Side-chain replacements in a nanobody against the molybdopterin synthase sulfur carrier subunit

The target is the molybdopterin synthase sulfur carrier subunit from Pseudomonadota: MVKILFFGDLVDTLGMASDEIELQPDVTDVERLLFVLSRRGEMWKKMLLGNPKLSVTVNKQFAEKSSAVKDGDEIALVGFAVA

The starting nanobody, numbered sequentially rather than by an antibody scheme, is: EVQLVESGGGLVQPGGSLRLSCAASGRTFGLIFMAWYRQAPGKGRELVAGIIARELPAYADSVKGRFTISRDNAKNTLYLQMNSLRPEDTAVYYCVAIDRSNSNFNWNREEYFDYWGQGTLVTVSS

Every structure and outcome here is a computed prediction, and none has been confirmed by experiment.

In which direction do I32W, Y59D and W107F together push binding? The binder's I32 touches target F80, its Y59 makes backbone hydrogen bonds with target K60 and F62, and its W107 covers target S55, V56, T57 and F62. Downward, by prediction, so the starting design remains the running best. Those contacts survive, W32 also reaches target V78, and F107 adds a backbone bond to target S55, but binder K64 loses its hydrogen bond to target N59. No single replacement can be blamed.

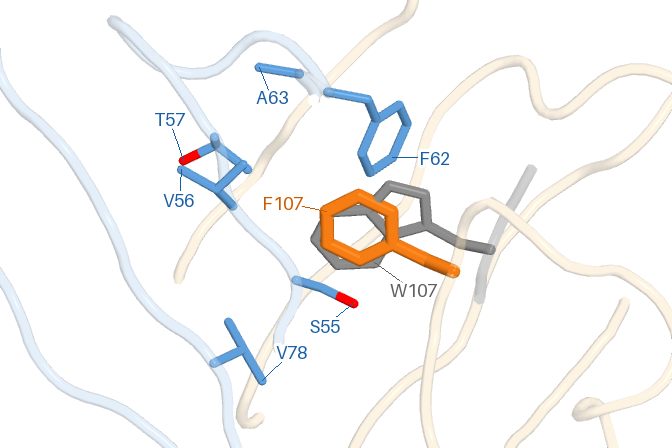
W107F beside target S55, V56, T57 and F62, with the old side chain gray, the new one orange and target residues blue. Throughout, dashed lines are the polar contacts of just the one model drawn; the text follows the consensus of the predictions, so the two can differ.

After E55L, P57D and A58I in CDR2, does the nanobody bind more or less avidly? E55 rests on target F7, P57 grazes target K60, and A58 lies against target F62. Far less avidly, the prediction suggests, and the mutant is dropped. It has no reliable modelled placement, so its contacts cannot be read.

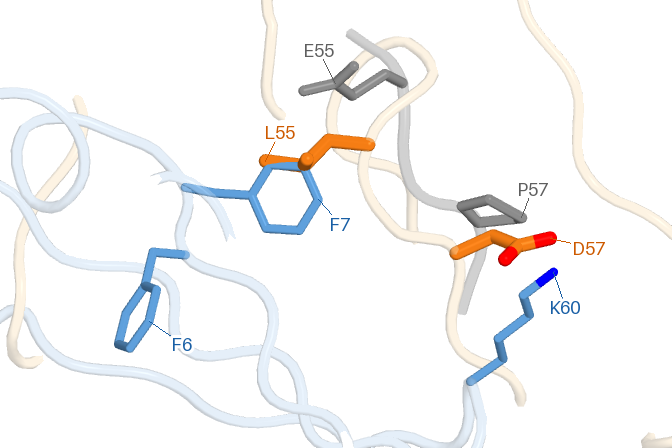
E55L and P57D, overlaid on the earlier pose near target F6, F7 and K60.

Is A58Y, which puts a phenol ring where the binder's alanine meets target F62, tolerated without loss of affinity? No, predicted affinity falls sharply, and alanine stays. No convincing complex emerges, probably because the ring needs more room than this spot offers.

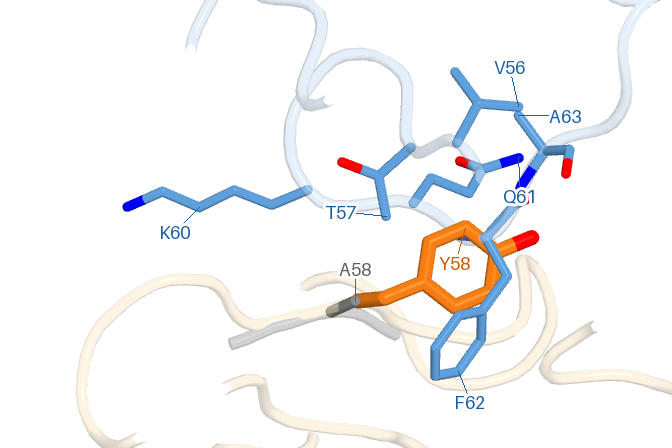
A58Y, overlaid on the earlier pose among target T57, K60, Q61 and F62.

Does the mutant with A58I and R100W hold onto the target as well as the running best? A58 touches target F62, while R100 in CDR3 forms a salt bridge with target D9. No, it is predicted to hold far less well and is discarded. Its placement is uncertain. Crowding at position 58, loss of the charge pair, or both could be responsible.

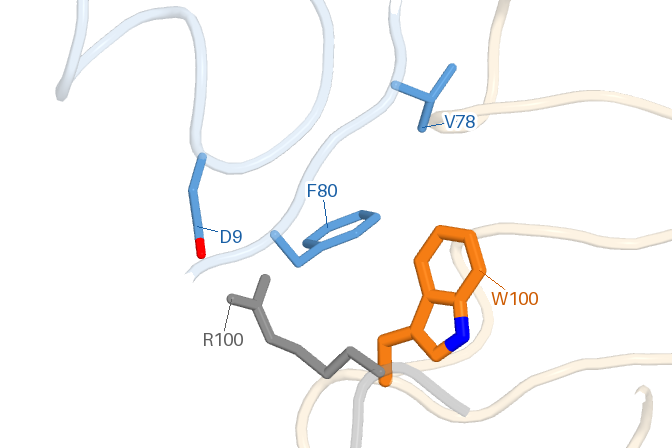
R100W, overlaid on the earlier pose near target D9, V78 and F80.

Which way do L56W and A58W move binding, given that the old CDR2 residues lean on target F7 and F62 respectively? Steeply downward in the prediction, so neither is kept. The nanobody finds no dependable position, and two indole rings may simply be too bulky for this stretch.

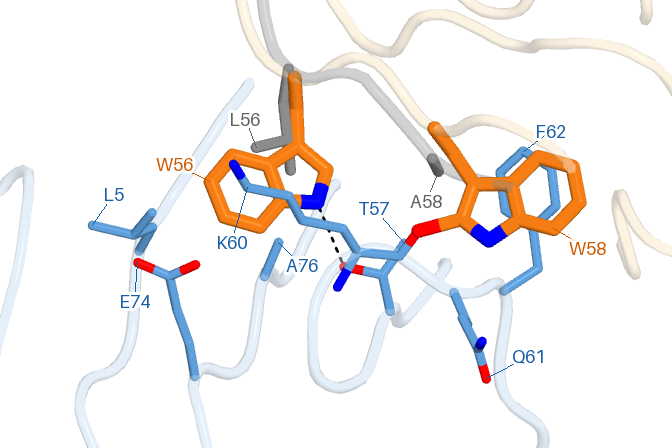
L56W and A58W with target L5, T57, K60, F62 and A76.

With N108F, replacing a CDR3 asparagine that only brushes target E64, is binding more or less avid? More avid, the prediction says, and this mutant becomes the running best. F108 settles against target F62 and A63. The ring likely helps by burying nonpolar surface that the small polar asparagine left unused.

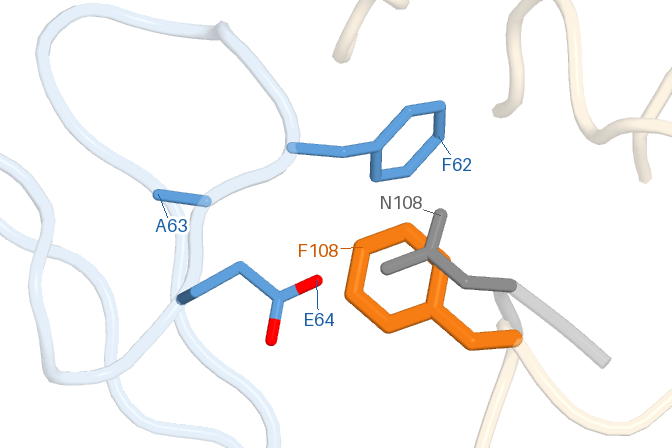
N108F beside target F62, A63 and E64.

Can the binder take Y59L, where its backbone pairs with target K60 and F62, without losing affinity? Yes, predicted affinity is about unchanged, though the running best keeps tyrosine. L59 makes the same hydrogen bonds, while binder D61 slips off target Q61. The ring appears dispensable, presumably because the backbone does the work.

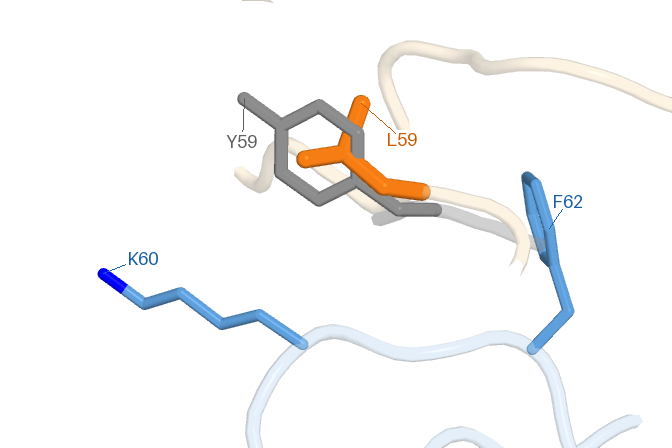
Y59L beside target K60 and F62.

Does the nanobody hold on as well after P57E, which puts an acid where proline skims target K60? No, its computed hold is weaker, and proline stays. E57 does form a salt bridge with K60, and binder L56 reaches target A76, but L56 leaves K60 and binder I52 leaves target F7. The new charge pair may not repay the disturbed packing around it.

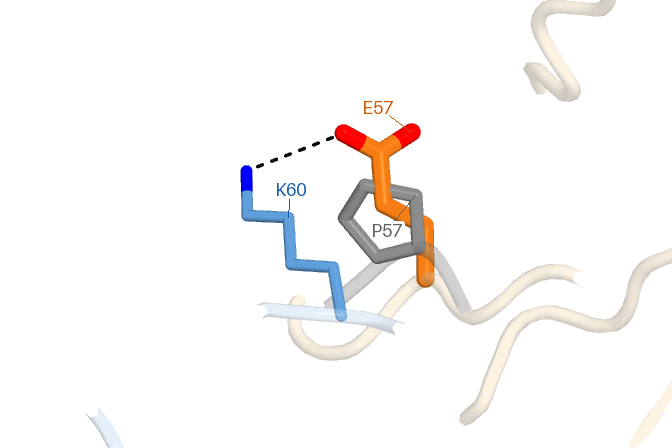
P57E beside target K60.

In which direction does F33V, removing a CDR1 ring that rests on target F62, push binding? Nowhere much; predicted binding stays put, as does the running best. V33 makes no lasting contact, but binder I52 shifts from target F7 to F62, and CDR3 rearranges its backbone bonds around target P52 and K53. These adjustments may offset the missing ring.

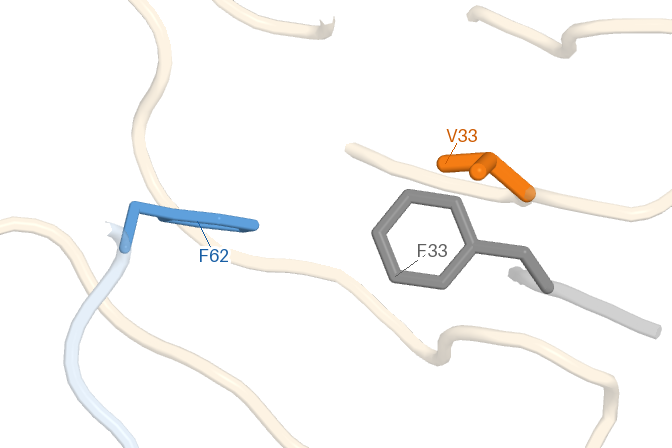
F33V beside target F62.

After P57E and S103P, does the nanobody bind more or less avidly? P57 lightly touches target K60, and S103 in CDR3 has a backbone hydrogen bond with target K53. Apparently neither; modelled binding is about level, and the pair is not adopted. E57 again pairs with K60, while P103 only grazes K53 and binder N102 bonds to it instead. Since P57E alone is unfavorable, S103P seems to compensate, perhaps by stiffening the loop.

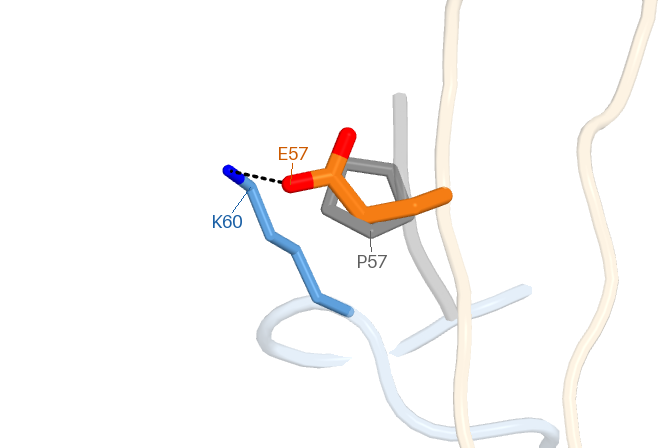
P57E in the double mutant, beside target K60.

Are G50Q, S103Q and F105M tolerated together? G50 in CDR2 just reaches target F62, S103 bonds to target K53, and F105 lies on target V78 and F80. No, much of the predicted affinity is lost, and all three are rejected. Without a trustworthy complex the cause is unclear, though added bulk at position 50 and loss of the F105 ring are both plausible.

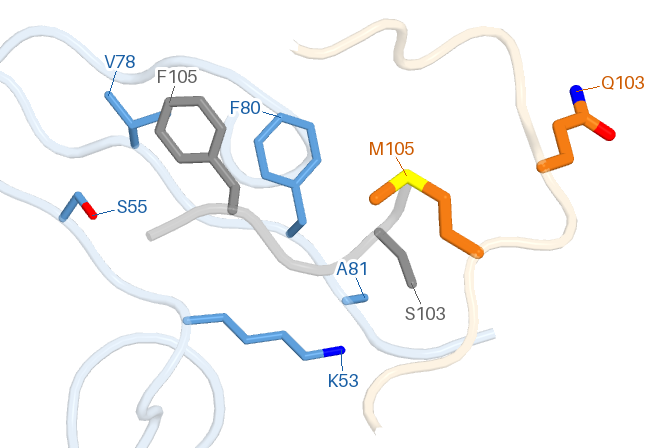
F105M and S103Q, overlaid on the earlier pose near target K53, S55, V78 and F80.

Does the G50D mutant, changed only at that glycine near target F62, hold on as well as the running best? No, its expected hold is far weaker, so glycine remains. Again no credible arrangement is found. Position 50 probably has little room for a side chain, and burying a charge beside the target's ring would add to the cost.

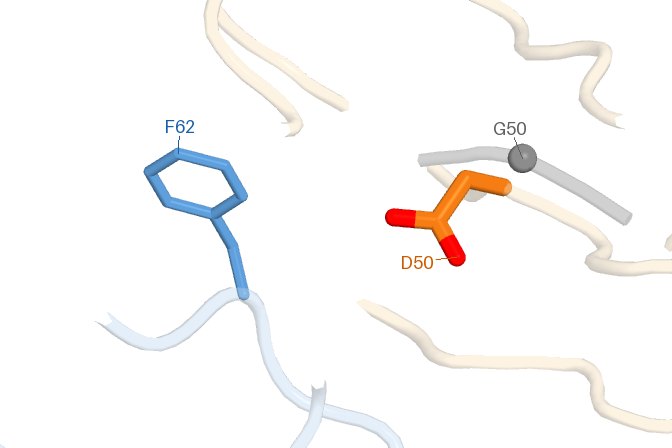
G50D beside target F62.

Where do P57Y and W107Y take binding? P57 brushes target K60, and W107 spreads over target S55, V56, T57, F62 and V78. Far downward, as computed, and the running best stands. Y57 still only brushes K60. Y107 keeps just V56 of the old patch and meets target E64 and K65, while binder I52 and A53 lose target F7. The lost tryptophan packing is a likely cause, though it is not tested alone.

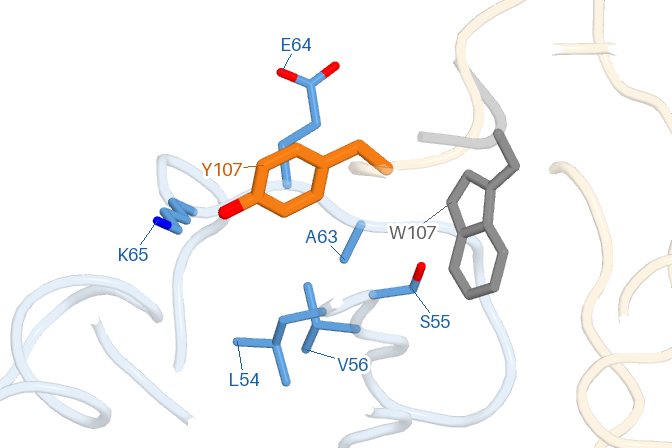
W107Y near target V56, E64 and K65, with the old binder overlaid on the new pose.

After A53L in CDR2 and N104L in CDR3, is the target bound more or less avidly? The binder's A53 touches target F7, and its N104 skims target K53. More avidly, by prediction, so both join N108F in the running best. L53 spans target F7 and F80, whereas L104 only grazes target P52 and K53. Binder N102 and F105 also gain contacts with target K53, although a few contacts elsewhere lapse. Leucine bridging two aromatic rings is an appealing explanation, but the credit belongs to the pair.

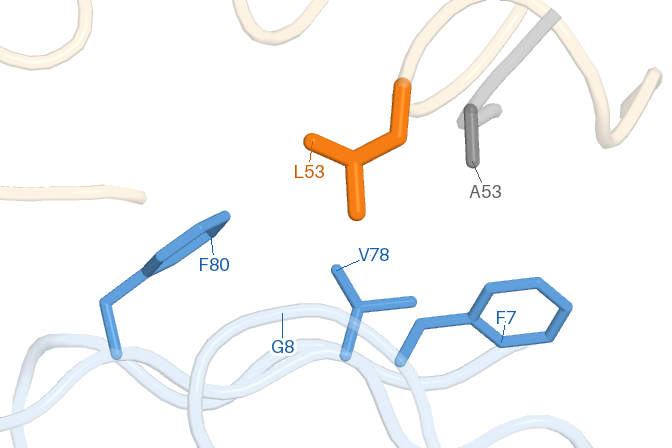
A53L among target F7, G8, V78 and F80.

Is A58D tolerated, with a carboxylate replacing the binder methyl group that faces target F62? No, modelled affinity drops greatly, and the replacement is discarded. The complex cannot be placed with confidence. Even aspartate may be too large here, and its charge would be costly to bury.

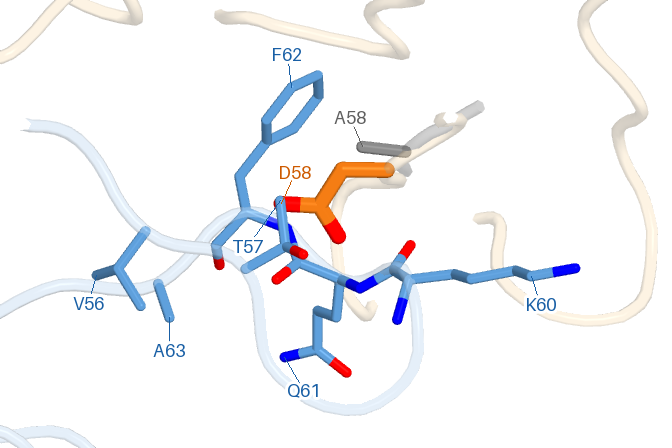
A58D, overlaid on the earlier pose among target T57, K60, Q61 and F62.

Does the mutant with F29S, F33M and P57T keep its grip? F29 in CDR1 has no stable target contact, F33 rests on target F62, and P57 grazes target K60. No, its predicted grip is weaker, and it is set aside. Each new residue behaves much like the old one, and binder L56 gains target A76, so the contacts do not explain the decline.

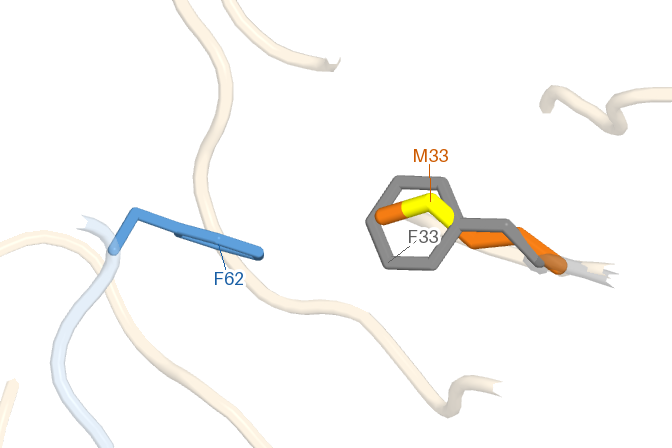
F33M beside target F62.

In which direction does L53V, shortening the binder side chain between target F7 and F80, push binding? Nowhere appreciable in the prediction, and leucine is retained. V53 touches both rings too, suggesting that either branched nonpolar residue suits this patch.

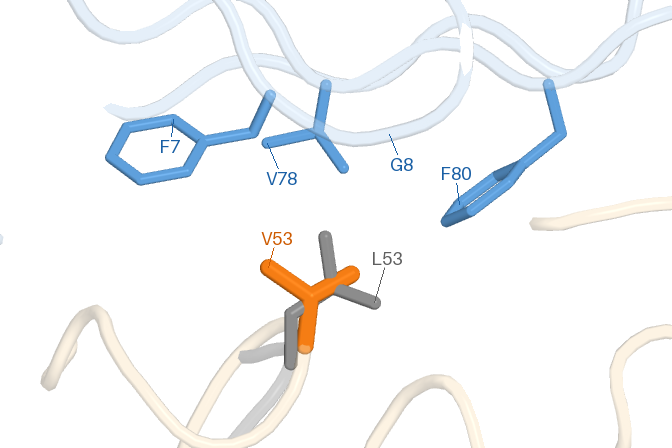
L53V among target F7, G8, V78 and F80.

With E55V, S103P and Y112G, is binding more or less avid? E55 leans on target F7, S103 now only brushes target K53, and Y112 in CDR3 has no persistent partner on the target. More avid, as modelled, and all three enter the running best. V55 just reaches F7, P103 skims target P52 and K53, and G112 makes no lasting contact. Binder R100 gains a backbone hydrogen bond with target K53. The direct contacts explain little; a change in CDR3 shape may contribute, but no replacement can be singled out.

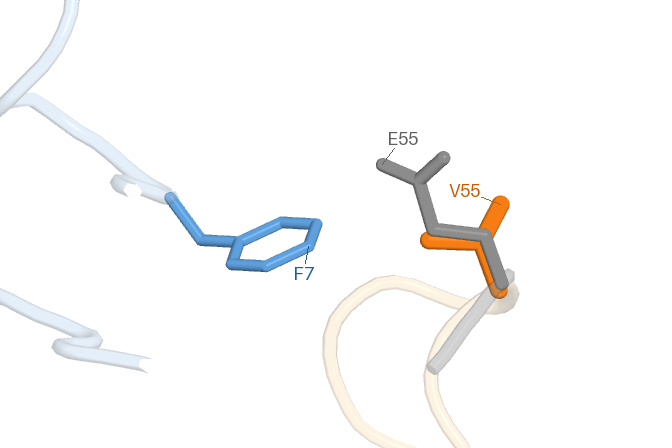
E55V beside target F7.

Is A58W on its own tolerated, putting an indole where the binder's alanine meets target F62? No, the predicted loss of affinity is large, and the running best is unchanged. No reliable binding geometry emerges, which fits a site too tight for any of the larger residues tried.

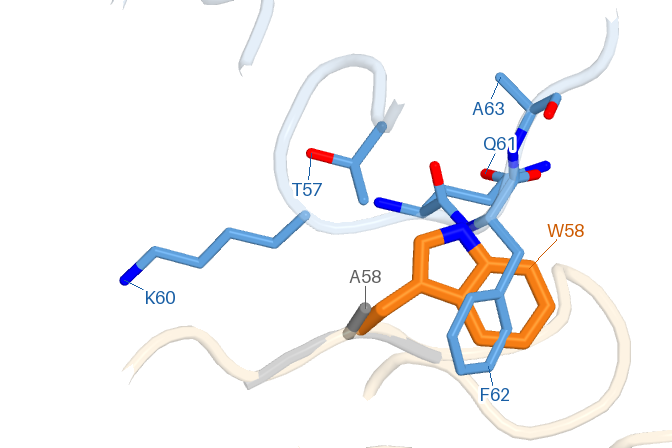
A58W, overlaid on the earlier pose among target T57, K60, Q61 and F62.

The best design overall carries A53L, E55V, S103P, N104L, N108F and Y112G. It has a confidently modelled interface and is predicted to bind far better than the start. Its sequence is: EVQLVESGGGLVQPGGSLRLSCAASGRTFGLIFMAWYRQAPGKGRELVAGIILRVLPAYADSVKGRFTISRDNAKNTLYLQMNSLRPEDTAVYYCVAIDRSNPLFNWFREEGFDYWGQGTLVTVSS

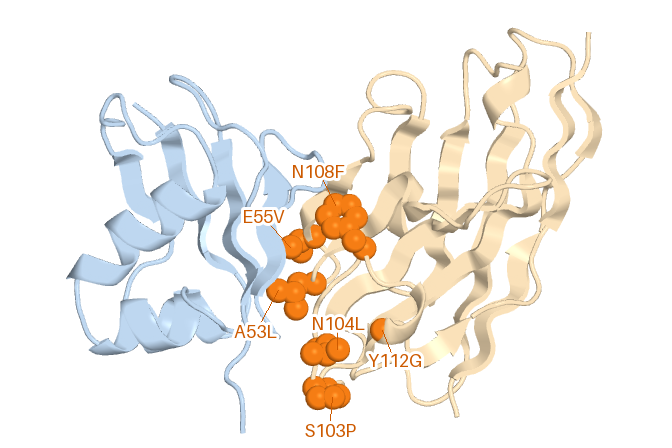
The whole final complex, with the target pale blue, the binder pale orange and side chains that differ from the start as orange spheres.

What does this target want from a binder? The predictions favor nonpolar cover over two patches. Around target F62 gather binder F33, L47, A58, W107 and F108, with the tryptophan also covering target S55 to T57. Phenylalanine at 108 is the one gain traced to a lone replacement, while the ring at 33 can give way to valine. Target F7, V78 and F80 are met by binder I32, I52, L53, L56 and F105, with leucine or valine serving about equally at 53.

The favored polar contacts mostly involve backbone. Binder Y59 pairs with target K60 and F62, as leucine there also can, and binder K64 reaches the backbone of target N59. In CDR3, R100 and N102 bond to target K53, and F105 to target P52 and S55.

Above all, the predictions favor keeping binder A58 and G50 small, since every mutant that enlarges either fares far worse. They also lean toward keeping W107, although smaller rings there are tried only alongside other replacements. A salt bridge from binder position 57 to target K60 is best not pursued for its own sake, as it forms without improving predicted binding.